Q: What chemical problem does this site on acylphosphatase from Leptospiraceae pose for a nanobody? These are the two starting chains, with residues numbered sequentially along each.
Target sequence: MDSASPQISSLRIVVHGRVQGVGFRQFTAGKARQYRIRGQVRNMPDGTVECIALADEATMKRFLADLQKGPLFSRVDRVITEKIQATEVPDFRIVY
Starting nanobody: QVQLVESGGGLVQAGDSLRLSCAASGRTFSLYGYGWFRQALGKEREFVAVISWDGKDTYYTDSVKGRFTISRDNAKNTVYLQMNSLKPEDTAVYYCARDSIPPTGERRTKNSRIYWGQGTQVTVSS

Predicted complex (target, then binder):
Amino acid sequence: MDSASPQISSLRIVVHGRVQGVGFRQFTAGKARQYRIRGQVRNMPDGTVECIALADEATMKRFLADLQKGPLFSRVDRVITEKIQATEVPDFRIVY
Amino acid sequence: QVQLVESGGGLVQAGDSLRLSCAASGRTFSLYGYGWFRQALGKEREFVAVISWDGKDTYYTDSVKGRFTISRDNAKNTVYLQMNSLKPEDTAVYYCARDSIPPTGERRTKNSRIYWGQGTQVTVSS
């Protein structure tokens, strides 16, 4: 029975595949706002999409499942996560 | 195989509106999501707008949000892009595209492909 208290964890999420130029950042931001996840998403020079997300464990699981599916026209090949210490932010933003 | 035919492009002035149409062949229109992409001279093709098979999910690139609206009419097998408040930077060839898989099943794989129309030119003069 380890029902953890809902506490916020921070993940760095890196999405590989056909993920740039297909609306992935906008899709990610839409899901994050739906779940009230704070953080950011950006395109990386290596063709990946990086997302920093602050959420409880249950919310994070749902969010990651959505990112694995991706939006229309995307192909998600791999999602890599890393637990990080991230500065709290008030909302979710697309960073350019 | 699906054929996608765009129409409605043309030369307009900044501030004008245009409505693009994408007629899709075949009996499977309602099973798929669709999108509009654009390619300006000397640039890579970029995402403009997408709409899910049931029309409930739409996404737009930031530069067109609030000005462009994607929609679909399953009775006419047609996807539309309503483009308001056009700017010179909207000048491009606009392509209709169909997603490679229906919404209910499979993850996209490396063998998944996107079906593209031939494009329609939109030119916005200042």

A: The site mixes greasy and charged surface. The target's L72 and F73 form an exposed nonpolar patch next to P71, while R18, R33 and R75 bring positive charge and Q26 and Y96 offer polar groups. A binder has to cover the patch without burying charge badly or leaving polar groups unpaired. The starting nanobody rests F37, V50, A97, D99 and I114 on the target's F73, with V50 and D99 also reaching L72. Its F47 lies against V22, G23 and Q26, and its D62 hydrogen-bonds to Y96. The structures and the effects on binding described here are all computed, the latter as an interface score, and none has been measured.

Q: Y34 and G35 sit in CDR1, the first variable loop, where Y34 grazes the target's L72 and F73 and G35 grazes F73. What happens with Y34E/G35S?

A: The design is far inferior by the score, so the starting nanobody remains the running best. The model gives no dependable placement for E34 or S35, so there are no new contacts to compare. One inference is that a negative charge at 34 suits the nonpolar L72 and F73 poorly, but the pair doesn't show which mutation does the harm.

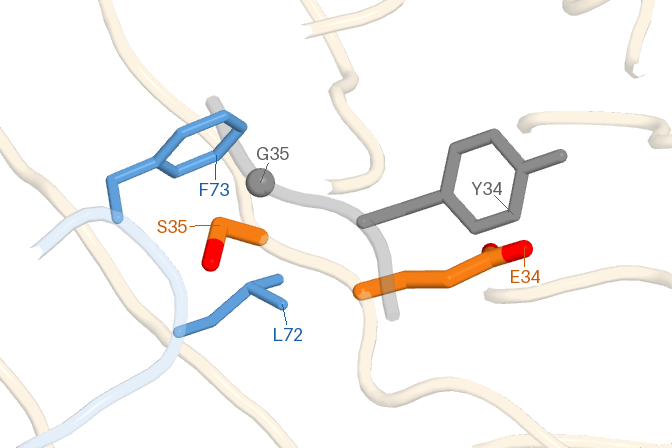
Close-up of Y34E and G35S near the target's L72 and F73 (blue), with old side chains in gray and new ones in orange. Only one of the repeated predictions is pictured each time, with dashes for its possible hydrogen bonds; the description keeps to bonds found in a majority of the models.

Q: Next come two CDR2 positions. S52 lightly touches the target's L72, and Y59 lies against the target's F27. What does S52Y/Y59N do?

A: Predicted affinity rises, and both mutations are carried forward into a new running best. Y52 now rests on the target's L72 and its side chain hydrogen-bonds to that residue's backbone, while N59 leaves F27 and settles on Q26. Tyrosine plausibly suits this spot because it offers both an aromatic face and a polar group. The two mutations arrive together, so the gain can't be divided between them.

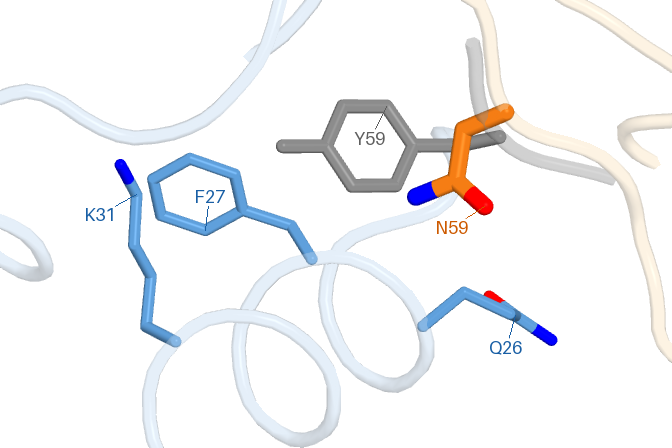
Close-up of Y59N with the target's Q26, F27 and K31.

Q: G33 in CDR1 brushes the target's L72 and F73, and I51 in CDR2 brushes L72. How does G33D/I51F fare on top of that design?

A: It is far inferior by the score and is dropped. Neither D33 nor F51 has a pose that can be trusted, so the lost contacts can't be traced. Aspartate brings charge and size to a spot where glycine has no side chain beside greasy neighbors, which may be part of the trouble.

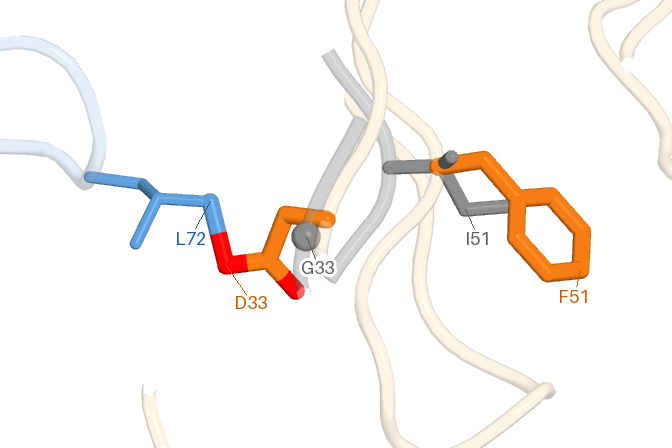
Close-up of G33D and I51F with the target's L72.

Q: What about G33K/D99Q? D99, in CDR3, lies against the target's L72 and F73.

A: Predicted affinity falls sharply, and the running best stands. Again the model can't place either new side chain reliably. A long, charged lysine in place of glycine is a plausible source of strain, but D99Q changes at the same time and its share is unknown.

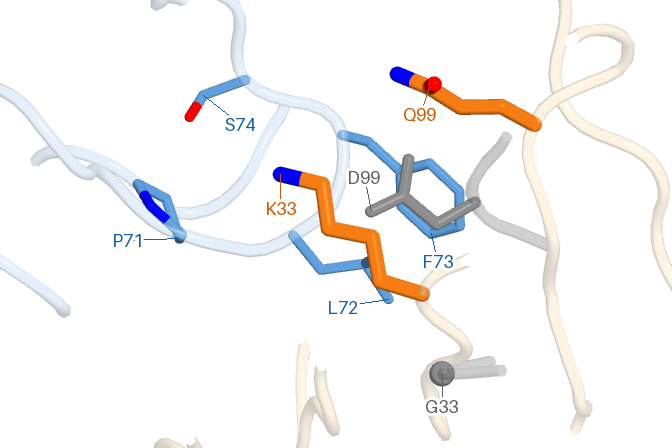
Close-up of D99Q and G33K with the target's P71, L72, F73 and S74.

Q: Two more CDR3 positions: T109 only just meets the target's R75, and I114 rests on R18 and F73. What is the effect of T109V/I114L?

A: The design is inferior by the score, so neither mutation is kept. V109 touches R75 as lightly as before. L114 stays on the target's F73 but leaves R18, and the binder's A97 and D99 also come away from F73. D62 loses its hydrogen bond to Y96, while T61 gains one to Q26. Leucine is as greasy as isoleucine but branches differently, so shape may matter at 114.

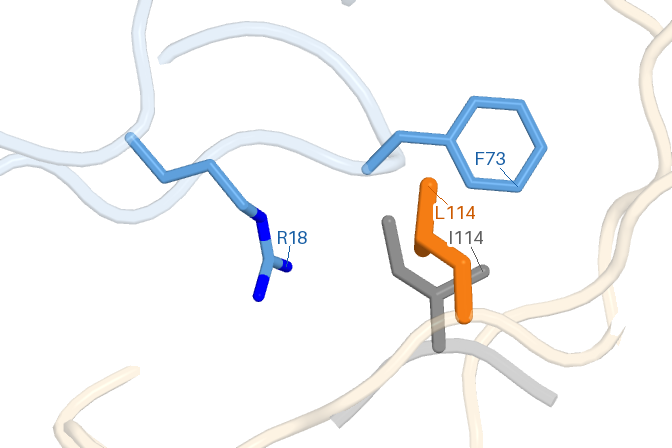
Close-up of I114L with the target's R18 and F73.

Q: In the running best, N59 rests on the target's Q26, and S112 in CDR3 uses its backbone to hydrogen-bond to R18. What does N59H/S112Y change?

A: Predicted affinity falls, and the running best is unchanged. H59 has only slight contact with Q26 and F27. Y112 lies across the target's R18 and F73, and its side chain hydrogen-bonds to the backbone of F73, but the S112 backbone bond to R18 is gone and V50 no longer rests on L72. A bulky ring in place of a small serine may disturb its surroundings, so added contact at 112 doesn't guarantee a better design.

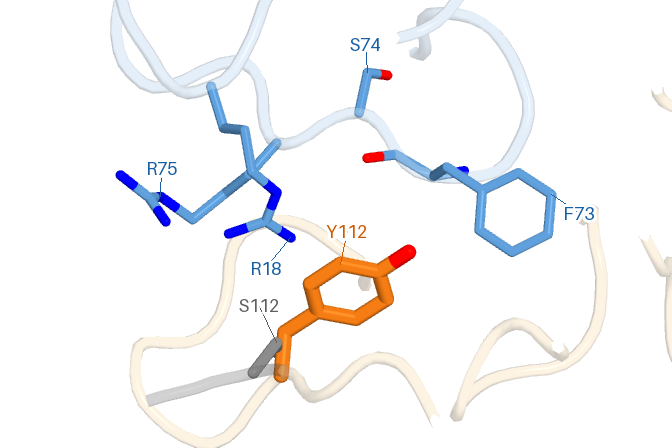
Close-up of S112Y with the target's R18, F73, S74 and R75.

Q: Y34T/I114T puts threonine at two positions, one in CDR1 and one in CDR3. How does it compare?

A: It is inferior by the score and isn't carried forward. T34 grazes the target's L72 and F73 much as Y34 does. T114 keeps its contact with F73 but not with R18, and V50 loses its hold on F73. Threonine is smaller and more polar than isoleucine, so it probably gives F73 less greasy surface to rest on.

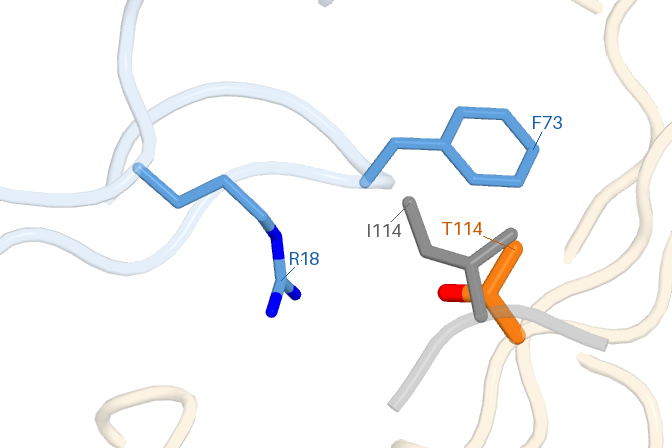
Close-up of I114T with the target's R18 and F73.

Q: And Y34G/N59G, which removes both side chains?

A: Predicted affinity drops a long way, and the design is set aside. G34 still brushes the target's L72 and F73, but G59 has no lasting contact, so the hold on Q26 is lost. In CDR3, R107 now lies on Q68, and R108 lies on L72 and hydrogen-bonds to its backbone. Those gains don't rescue the design, perhaps because glycine has no side chain with which to engage the target.

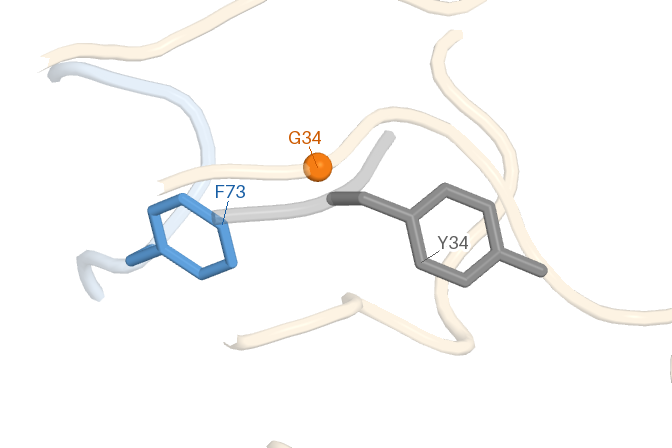
Close-up of Y34G with the target's F73.

Q: W53 in CDR2 lies on the target's L72, and A97 in CDR3 lies on F73. What follows from W53Y/A97W?

A: The design is far inferior by the score, and the running best stays. The model settles on no credible position for Y53 or W97. Tryptophan is much larger than alanine, so crowding at 97 is a reasonable suspicion, though W53Y could also contribute.

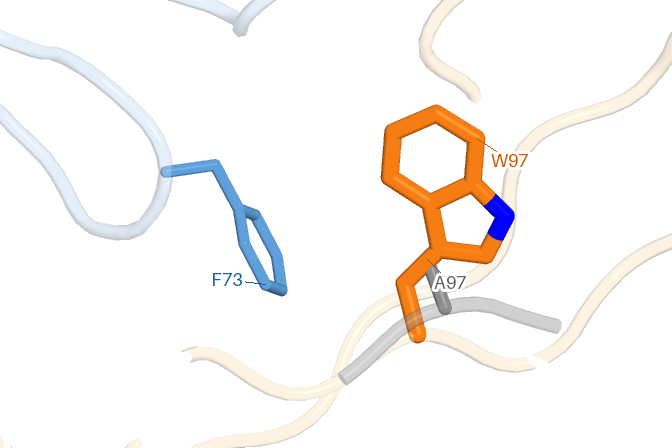
Close-up of A97W with the target's F73.

Q: G33W/T109W places a tryptophan in CDR1 and another in CDR3. What is the result?

A: Predicted affinity falls steeply, and both mutations are discarded. Neither tryptophan is placed with confidence. Size is the likeliest objection at 33, where glycine sits close to the target's L72 and F73, but the pairing leaves T109W under suspicion too.

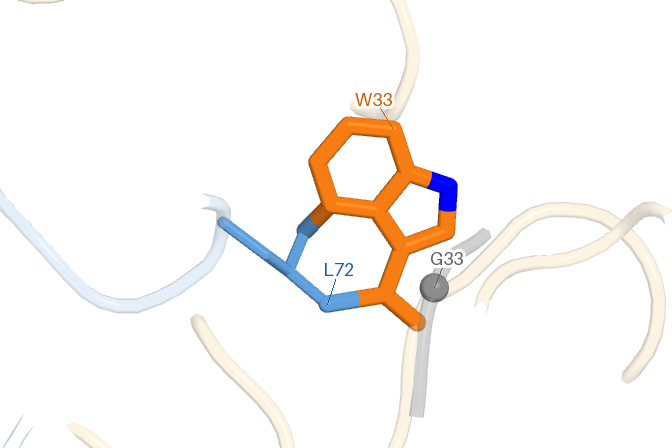
Close-up of G33W with the target's L72.

Q: Y52 now holds the target's L72 by packing and by a hydrogen bond to its backbone, while R107 in CDR3 hydrogen-bonds to the backbone of V76. What does Y52R/R107Y do to them?

A: The design is inferior by the score and is not kept. R52 merely grazes L72, without the hydrogen bond, and Y107 makes no steady contact with the target. Arginine's charge is probably a poor match for greasy L72, although the loss at 107 may matter as well.

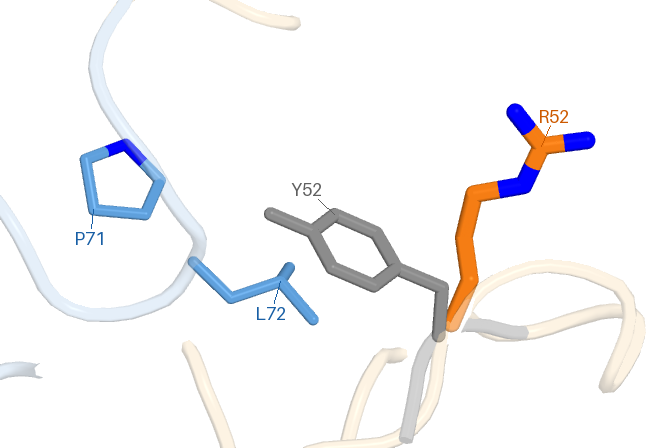
Close-up of Y52R with the target's P71 and L72.

Q: Is a greasy side chain at 52 any different, as in Y52I/S112W?

A: It is far inferior by the score, so the running best holds. I52 has only a light touch on the target's L72 and can't make a side-chain hydrogen bond. W112 covers R18 and F73, but the backbone bond from S112 to R18 disappears. R108 also gives up its hydrogen bond to the backbone of S74 and its contact with R75, while F47 gains a backbone-to-backbone bond with G21. Losing tyrosine's polar group is one plausible cost among several changes.

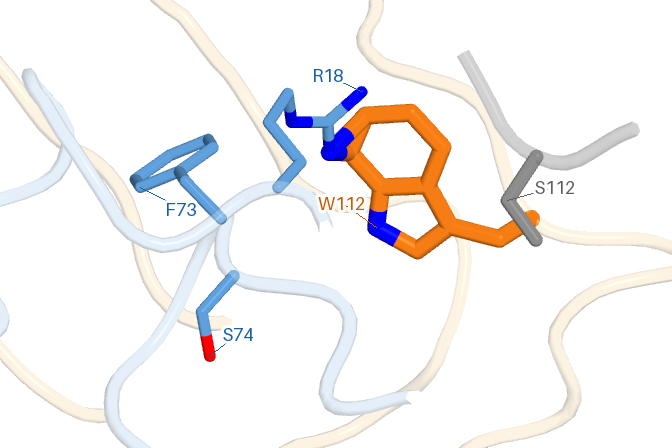
Close-up of S112W with the target's R18, F73 and S74.

Q: What about an acid at that position, in G35L/Y52D?

A: Predicted affinity falls heavily, and the design is rejected. Both L35 and D52 lack a reliable pose. Aspartate is short and negatively charged, so it probably can't replace tyrosine's contact with the target's nonpolar L72, but G35L may be just as damaging.

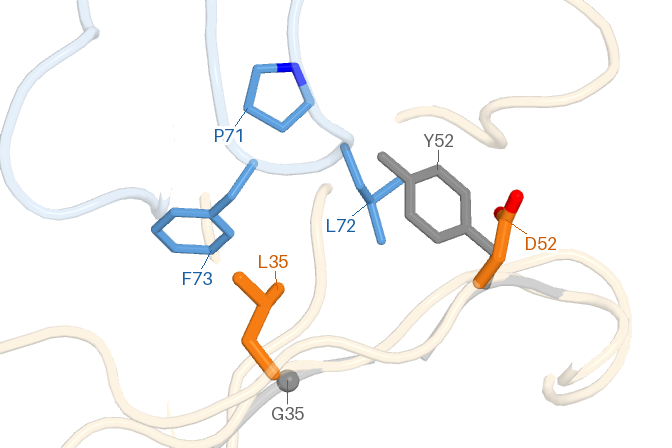
Close-up of Y52D and G35L with the target's P71, L72 and F73.

Q: Y34R/Y52W keeps an aromatic ring at 52 and puts a positive charge at 34. Where does that land?

A: It is inferior by the score, and Y34 and Y52 stay. W52 still lies on the target's L72 but loses the hydrogen bond to its backbone, and R34 just touches F73. There are new contacts: F47 pairs backbone to backbone with G21, N59 hydrogen-bonds to the backbone of G23, and R107 rests on Q68. They don't make up the difference, which suggests that an aromatic ring alone isn't enough at 52.

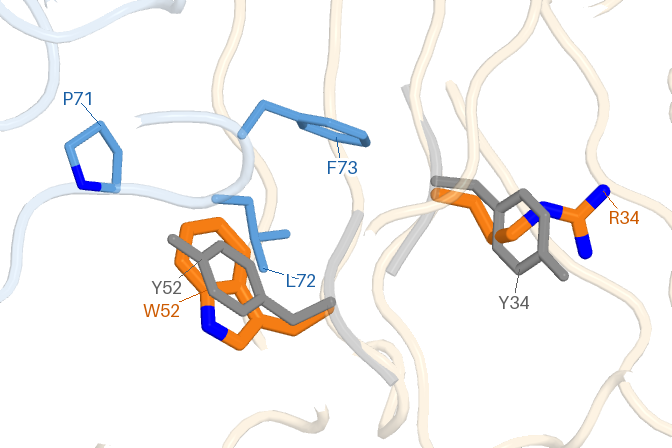
Close-up of Y52W and Y34R with the target's P71, L72 and F73.

Q: In CDR3, R98 slightly touches the target's F73. R108 hydrogen-bonds to the backbone of S74 and lies on R75, but its charge is also close to that of R18. What does R98S/R108W do?

A: Predicted affinity is essentially unchanged, so the running best is retained without these mutations. S98 touches F73 as faintly as R98 does. W108 has no steady contact, so the links to S74 and R75 go, along with the like charge near R18, and S112 gains a hydrogen bond to R18. Relief from that repulsion may offset the lost contacts.

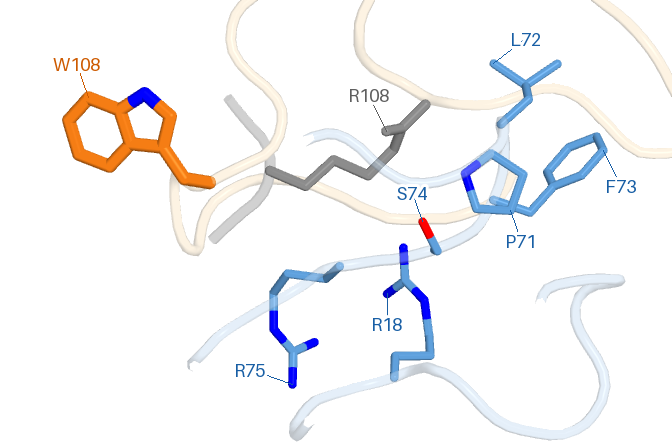
Close-up of R108W with the target's R18, P71, L72, F73, S74 and R75.

Q: D99 lies on the target's L72 and F73, while I101, also in CDR3, has no steady contact. What does D99K/I101R do?

A: The design is superior by the score, and both mutations are carried forward. K99 still lies on L72 and F73, but its positive charge is now close to the target's R18. R101 makes no steady contact. F47 gains a backbone-to-backbone bond with G21, while R108 loses its bond to S74 and its contact with R75 and moves away from R18. These contacts don't clearly explain the gain, and the like charge near R18 would be expected to count against it.

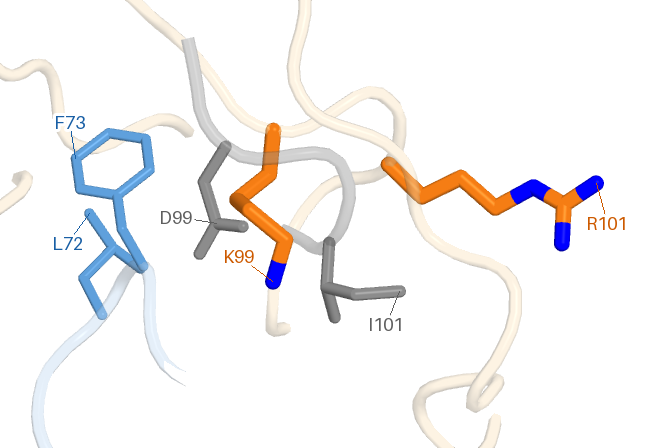
Close-up of D99K and I101R with the target's L72 and F73.

Q: Which design is the overall best, and how does it differ from the start?

A: It is this last one, carrying S52Y, Y59N, D99K and I101R. It is far superior to the starting nanobody by the score, though the model is only moderately confident in its interface. Y52 holds the target's L72, and N59 rests on Q26 and hydrogen-bonds to its backbone.
Final nanobody: QVQLVESGGGLVQAGDSLRLSCAASGRTFSLYGYGWFRQALGKEREFVAVIYWDGKDTNYTDSVKGRFTISRDNAKNTVYLQMNSLKPEDTAVYYCARKSRPPTGERRTKNSRIYWGQGTQVTVSS

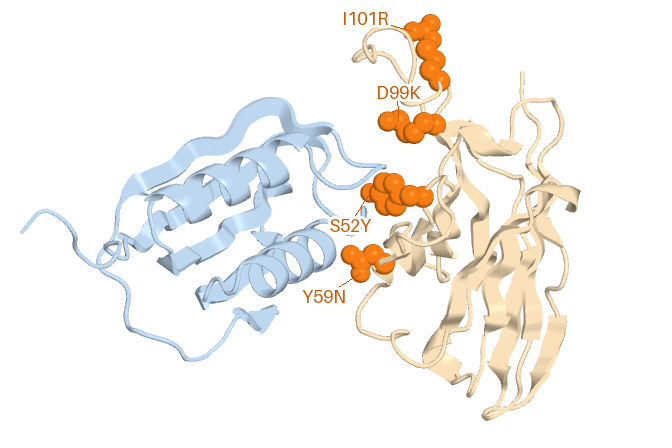
The whole final complex, with the target in pale blue, the binder in pale orange and the side chains that differ from the start as orange spheres.

Q: What, then, does this target want from a binder?

A: The predictions favor a close, mostly nonpolar cover over the target's L72 and F73, with a few well-placed polar contacts around it. In the final model F37, V50, A97 and I114 supply much of that cover, F47 lies on V22 and G23, and D62 bonds to Y96. F37, F47, V50 and D62 are never mutated, so their importance is read from contacts alone.

At 52, the predictions favor tyrosine, which combines an aromatic face with a hydrogen bond to L72's backbone. Designs with arginine, isoleucine, aspartate or tryptophan there all fall short, though each carries a second mutation. At 59, asparagine on Q26 is favored over histidine or glycine, with the same caution. At 114, isoleucine does better than designs with leucine or threonine.

Small residues look safest at 33, 35, 97 and 112, since every design that alters one of them loses ground. Y34 is also best left alone, despite its slight contact. R108 seems more replaceable, as its contacts can vanish without a predicted penalty.

The main things to avoid are bulk where the binder is small and charge pressed against the greasy patch. Lysine at 99 is a warning against making that a strict rule: it lies on the patch near R18 in the best design, for reasons the contacts leave open, and I101R came with it.